Interviewer: The starting design is a nanobody against the bacterial large ribosomal subunit protein uL22.

The target sequence is: MARKKAFEGEIAATARLRFLRMSPRKVRLVCDVVRGKQVEEALATLRFTPKAAALPISKLIRSAIANAEQKKENLDIDRLFVKTIRVDEGPTLKRWRPRAQGRATRINKRTSHIVVELGEMR

The nanobody sequence is: QLQLVESGGGLVQAGGSMRLSCAASGTIIGFIMGWHRQAPGKQRELVAKISGKATEYDDSVKGRFTISRDNTKNTVYLQMNSLKVEDTAVYYCAAKDYLEGFPEYWGQGTQVTVSS

How does it sit on the target?

Designer: Its CDR3 loop lies against a helical patch. Numbering each chain sequentially, binder Phe102 rests on target Val39, Glu40, Leu43, Ile65 and Ile77, binder Tyr98 on target Ile65, Glu69 and Ile77, and binder Leu99 on target Ala66. CDR1 contributes Ile32, while CDR2 follows a neighbouring target loop. Binder Lys49, Lys53 and Lys96 form salt bridges with acidic target residues. All structures and outcomes here are computed predictions, with no experiment to confirm them.

Interviewer: Would the I29F mutant bind better or worse than the parent sequence, meaning the best design so far?

Designer: Neither; it is predicted to bind about the same. Ile29 in CDR1 has no consistent target contact, and phenylalanine only grazes target Glu69, apparently too lightly to matter. The edit is not kept.

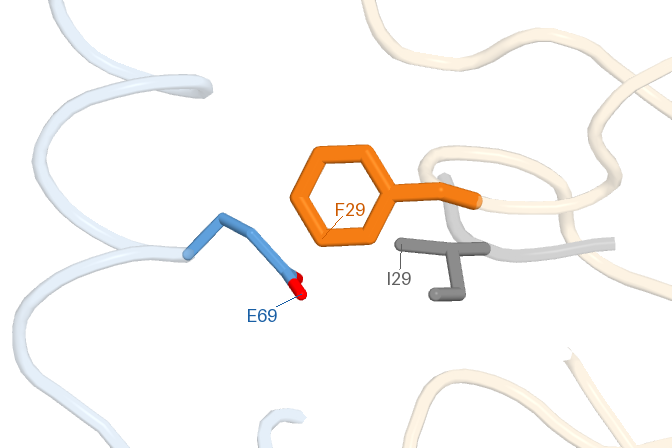
I29F near target Glu69, with the old side chain gray, the new one orange and target residues blue. Throughout, dashed lines are the polar contacts of just the one model drawn; some don't hold up in repeat predictions, and the text doesn't count them.

Interviewer: Does Y98I impair binding?

Designer: Yes, predicted binding is severely impaired. Tyr98 in CDR3 spans target Ile65, Glu69 and Ile77, whereas the mutant cannot be placed reliably on the target. A shorter, branched side chain probably cannot cover the same surface as the broad ring. Tyrosine stays.

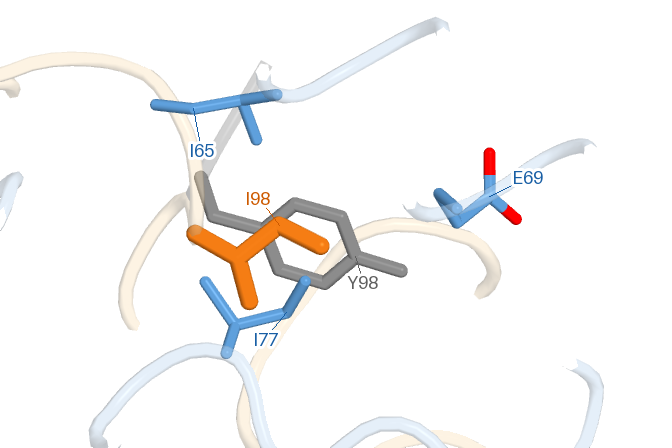
Y98I overlaid on the parent pose, with target Ile65, Glu69 and Ile77.

Interviewer: Which way does binding move with K49R?

Designer: Downward: modelled binding deteriorates. Lys49 in CDR2 lies against target Asp78 and forms a salt bridge with it, but with arginine the binding arrangement becomes uncertain. Both are positive, so the bulkier, flatter tip of arginine may be the difficulty. Lysine is retained.

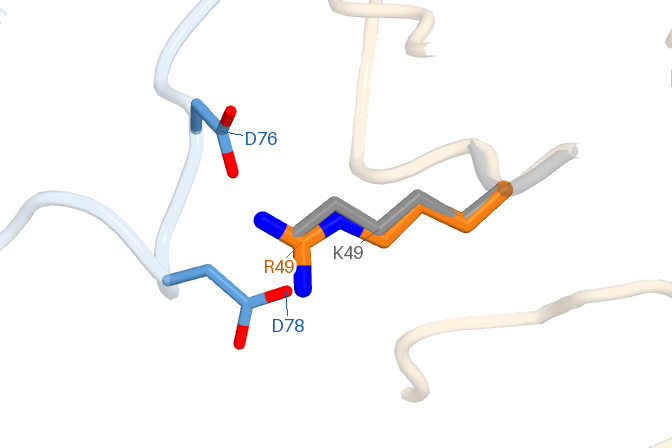
K49R overlaid on the parent pose, with target Asp76 and Asp78.

Interviewer: Would A54I bind better or worse than the parent sequence?

Designer: Far worse, by prediction. Ala54 in CDR2 sets its methyl group against target Asp76, and the mutant finds no dependable fit. There may be room for only a small side chain, so alanine stays.

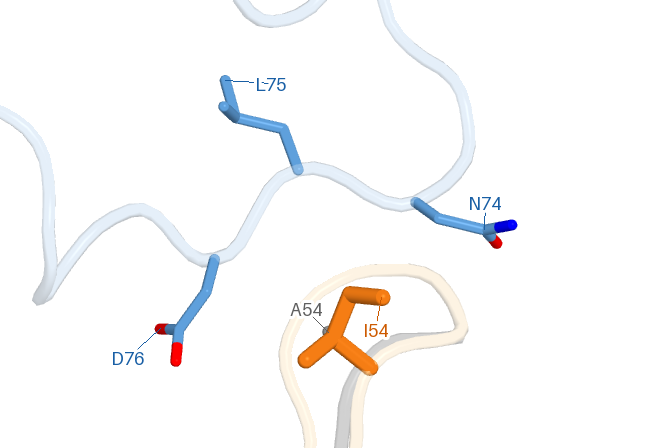
A54I overlaid on the parent pose, with target Asn74, Leu75 and Asp76.

Interviewer: Does E56D impair binding?

Designer: No, it improves predicted binding. Glu56 in CDR2 forms a salt bridge with target Arg79 but also sits near the negative charge of target Asp76. Aspartate, one carbon shorter, keeps no regular contact with the target. Meanwhile, binder Lys53 shifts its packing from target Glu73 to Asn74. Relief from repulsion may outweigh the lost salt bridge. E56D joins the parent sequence.

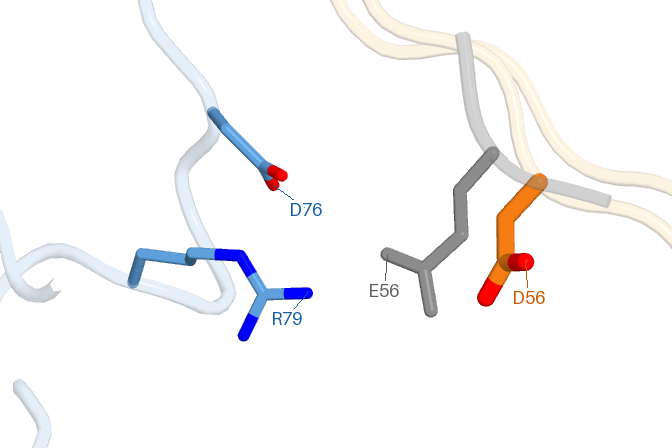
E56D with target Asp76 and Arg79.

Interviewer: In which direction does A54N take binding?

Designer: Sharply downward in the prediction. Alanine's contact with target Asp76 gives way to a complex with no settled arrangement. Polar asparagine fares poorly just as nonpolar isoleucine does, which points to size as the likely constraint. The edit is dropped.

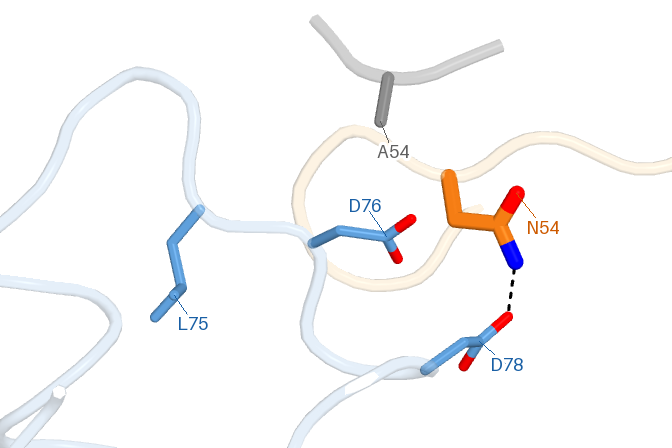
A54N with target Leu75, Asp76 and Asp78.

Interviewer: Would the Y98K mutant bind better or worse?

Designer: It is expected to bind far worse. In the current parent sequence, binder Tyr98 hydrogen-bonds to target Glu69 as well as resting on it, Ile65 and Ile77. Lysine could in principle pair with that glutamate, yet no convincing complex emerges. Charge seems a poor substitute for the ring, and tyrosine remains.

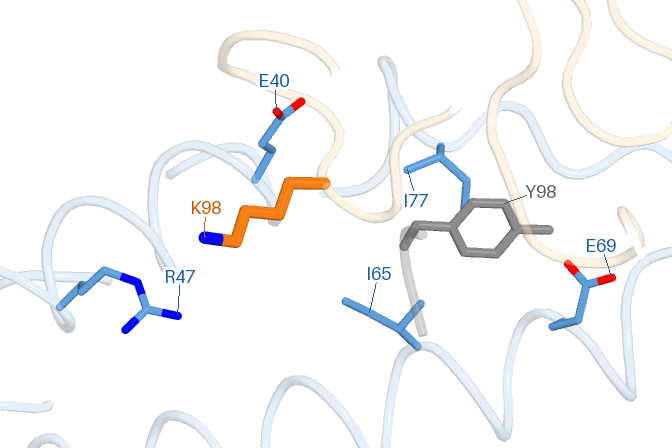
Y98K overlaid on the parent pose, with target Glu40, Arg47, Ile65, Glu69 and Ile77.

Interviewer: Does G30D weaken binding?

Designer: Yes, computed binding is much weaker. Gly30 in CDR1 just brushes target Glu69, and the mutant has no clear placement. Adding a side chain may disturb a loop that relies on glycine's flexibility, and a negative charge near that glutamate could add to the cost. Glycine stays.

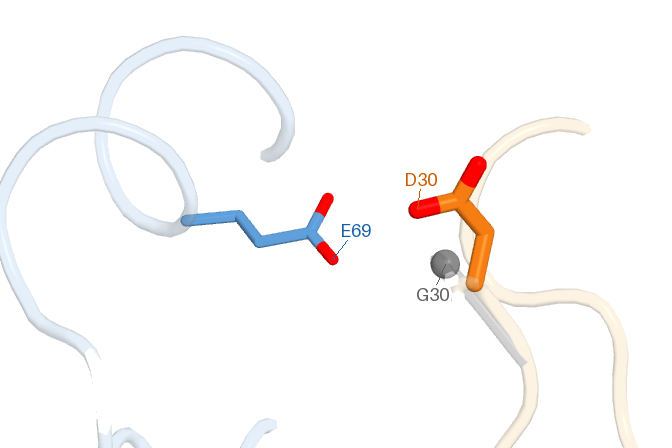
G30D with target Glu69.

Interviewer: Which way does binding go with S51M?

Designer: Steeply downward, as modelled. Ser51 in CDR2 makes only light contact with target Leu75 and Ile77, but with methionine the nanobody loses its defined position. A long side chain probably crowds this close approach to the target. Serine is kept.

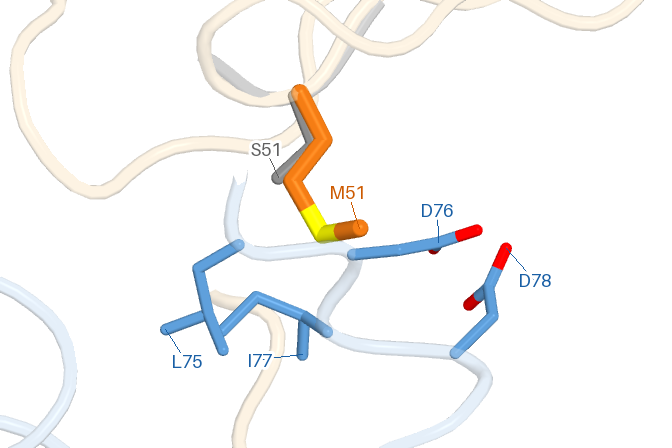
S51M overlaid on the parent pose, with target Leu75, Asp76, Ile77 and Asp78.

Interviewer: Would E100L bind better or worse than the parent sequence?

Designer: Far worse, according to the prediction. Glu100 in CDR3 only skims target Arg62, and the leucine mutant has no trustworthy fit. So slight a contact does not explain so large a loss, although attraction between the opposite charges might contribute. Glutamate stays.

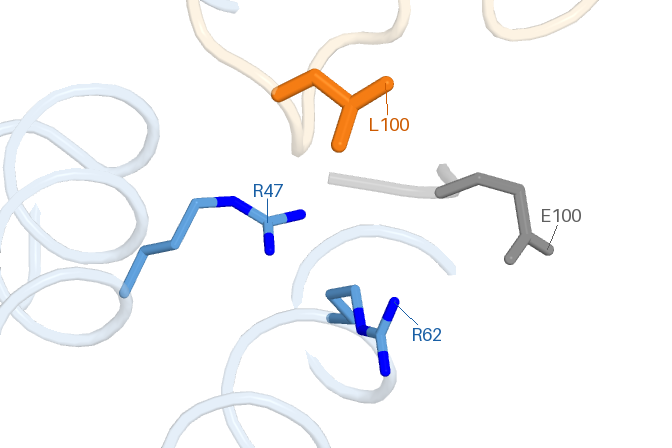
E100L overlaid on the parent pose, with target Arg47 and Arg62.

Interviewer: Does I32T impair binding?

Designer: Yes, it greatly impairs modelled binding. Ile32 in CDR1 presses against target Ile77, while threonine leaves the complex poorly defined. Being smaller and more polar, it probably covers that hydrophobic side chain less well. The edit is set aside.

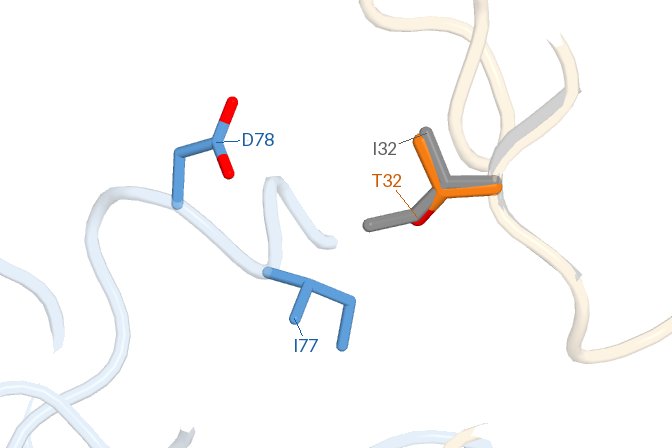
I32T overlaid on the parent pose, with target Ile77 and Asp78.

Interviewer: For G30K, what is the direction of any change?

Designer: Downward: predicted binding deteriorates. Where the binder's glycine hardly reaches target Glu69, lysine lies against it and forms a salt bridge. The added contacts do not account for the decline; perhaps losing glycine costs more than the charge pair returns. The parent sequence is unchanged.

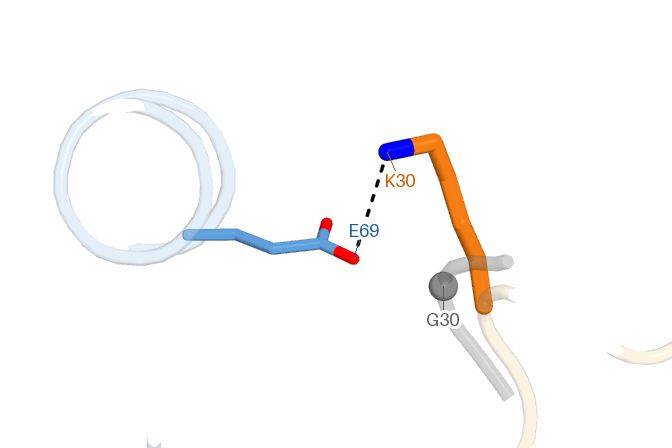
G30K with target Glu69.

Interviewer: Would G30F bind better or worse?

Designer: Far worse, as computed. Glycine's glancing contact with target Glu69 is replaced by an uncertain arrangement overall. Acidic, basic and aromatic replacements all fall short, suggesting that this part of CDR1 needs glycine's small size or backbone freedom. Glycine stays.

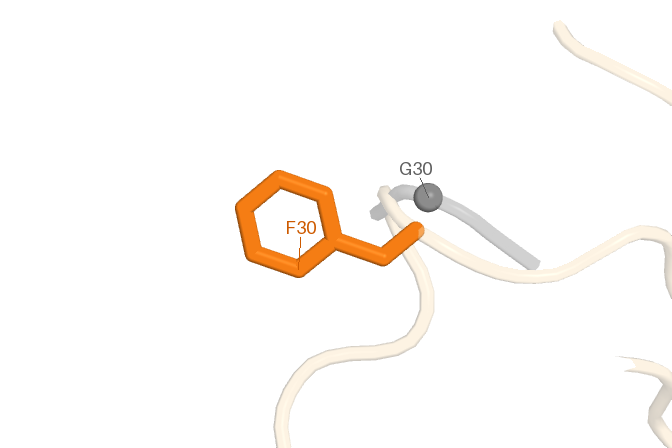
G30F overlaid on the parent pose, with no target residue close enough to draw.

Interviewer: Does K53F hurt binding?

Designer: Yes, the predicted loss is large. Lys53 in CDR2 rests on target Asn74, and the mutant cannot be positioned with confidence. That target loop is polar and includes Glu73 and Asp76, so it probably suits a flexible, positive side chain better than a nonpolar ring. Lysine remains.

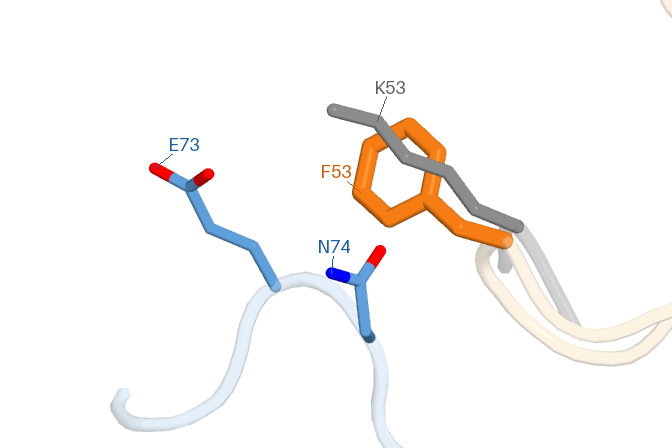
K53F overlaid on the parent pose, with target Glu73 and Asn74.

Interviewer: Which way does F102N shift binding?

Designer: Strongly downward in the prediction. Phe102 in CDR3 covers target Val39, Glu40, Leu43, Ile65 and Ile77, and with asparagine no reliable complex appears. A small amide likely cannot replace an aromatic ring on this mostly hydrophobic patch. Phenylalanine is kept.

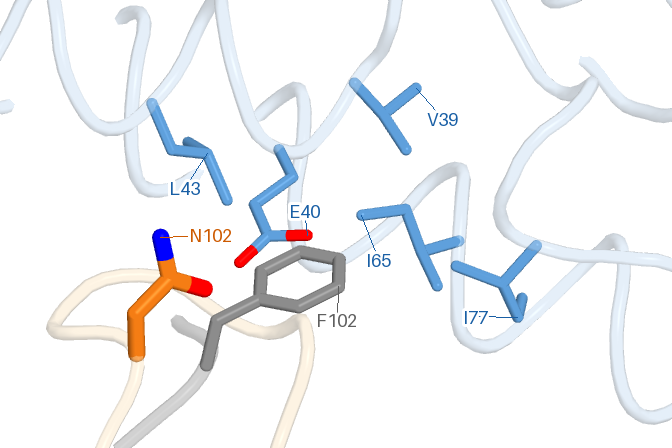
F102N overlaid on the parent pose, with target Val39, Glu40, Leu43, Ile65 and Ile77.

Interviewer: Would the L99V mutant bind better or worse?

Designer: Its expected binding is far worse. Leu99 in CDR3 now lies against target Ile65 and Ala66, whereas valine leaves the nanobody's placement in doubt. Valine is also hydrophobic, but it is shorter and branches nearer the backbone, so reach and shape probably matter. Leucine stays.

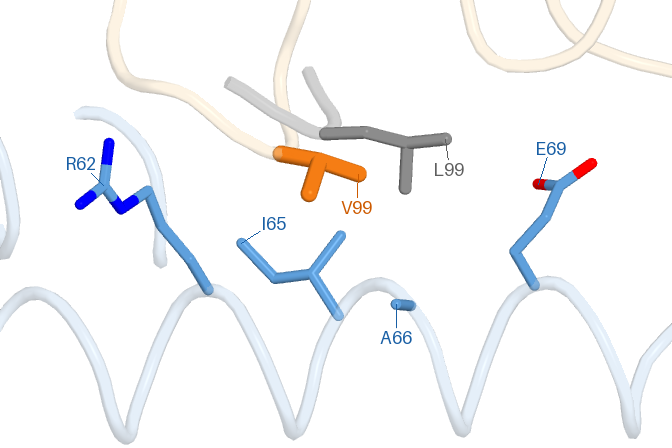
L99V overlaid on the parent pose, with target Arg62, Ile65, Ala66 and Glu69.

Interviewer: Does G52K impair binding?

Designer: No, it improves predicted binding. Gly52 in CDR2 has no lasting target contact. Lysine reaches along target Glu69 and Glu73, forms a salt bridge with Glu69, and hydrogen-bonds to the target backbone at Glu69 and Lys72. Binder Lys53 also regains its packing against target Glu73. The new amine plausibly suits this spot, where a helix ends and offers both acidic side chains and backbone oxygens. G52K joins the parent sequence.

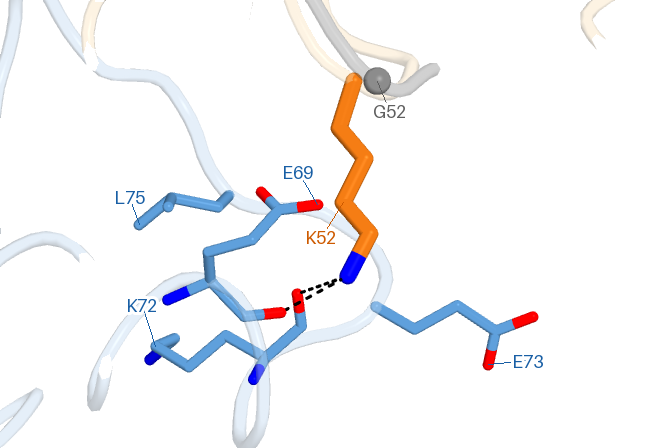
G52K with target Glu69, Lys72, Glu73 and Leu75.

Interviewer: Which design is best overall?

Designer: The one carrying E56D and G52K. It is predicted to bind far better than the starting design, with moderate confidence in the modelled interface.

Its sequence is: QLQLVESGGGLVQAGGSMRLSCAASGTIIGFIMGWHRQAPGKQRELVAKISKKATDYDDSVKGRFTISRDNTKNTVYLQMNSLKVEDTAVYYCAAKDYLEGFPEYWGQGTQVTVSS

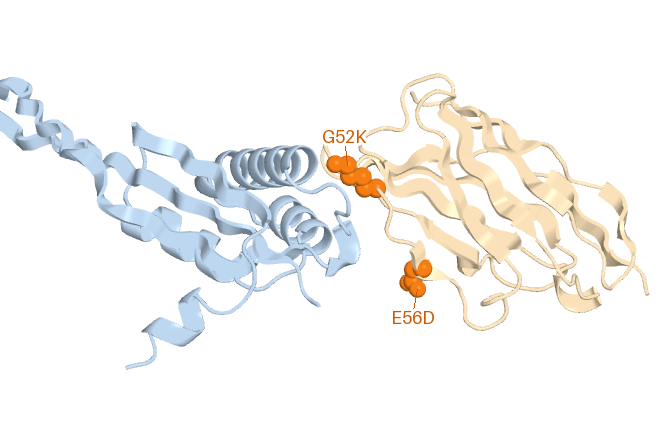
The whole final complex, with the target pale blue, the binder pale orange and the E56D and G52K side chains as orange spheres.

Interviewer: What does this target want from a binder?

Designer: The predictions favor a hydrophobic centre with lysines around it. At the centre, the binder's aromatic Phe102 and Tyr98 and aliphatic Leu99 and Ile32 cover target Val39, Leu43, Ile65, Ala66 and Ile77, with the tyrosine also hydrogen-bonding to target Glu69. Around them, binder Lys49, Lys52, Lys53 and Lys96 pair with target Asp78, Glu69, Glu73 and Glu40, respectively.

They also favor keeping binder Gly30, Ser51 and Ala54 small, retaining Glu100, and using the shorter aspartate at position 56, where glutamate comes close to target Asp76. They argue against shortening the central side chains or making them polar, and against exchanging binder Lys49 for arginine or Lys53 for phenylalanine. Positive charge is favored only in the right place: lysine at either binder position 30 or 52 reaches target Glu69, but only at 52 does predicted binding improve.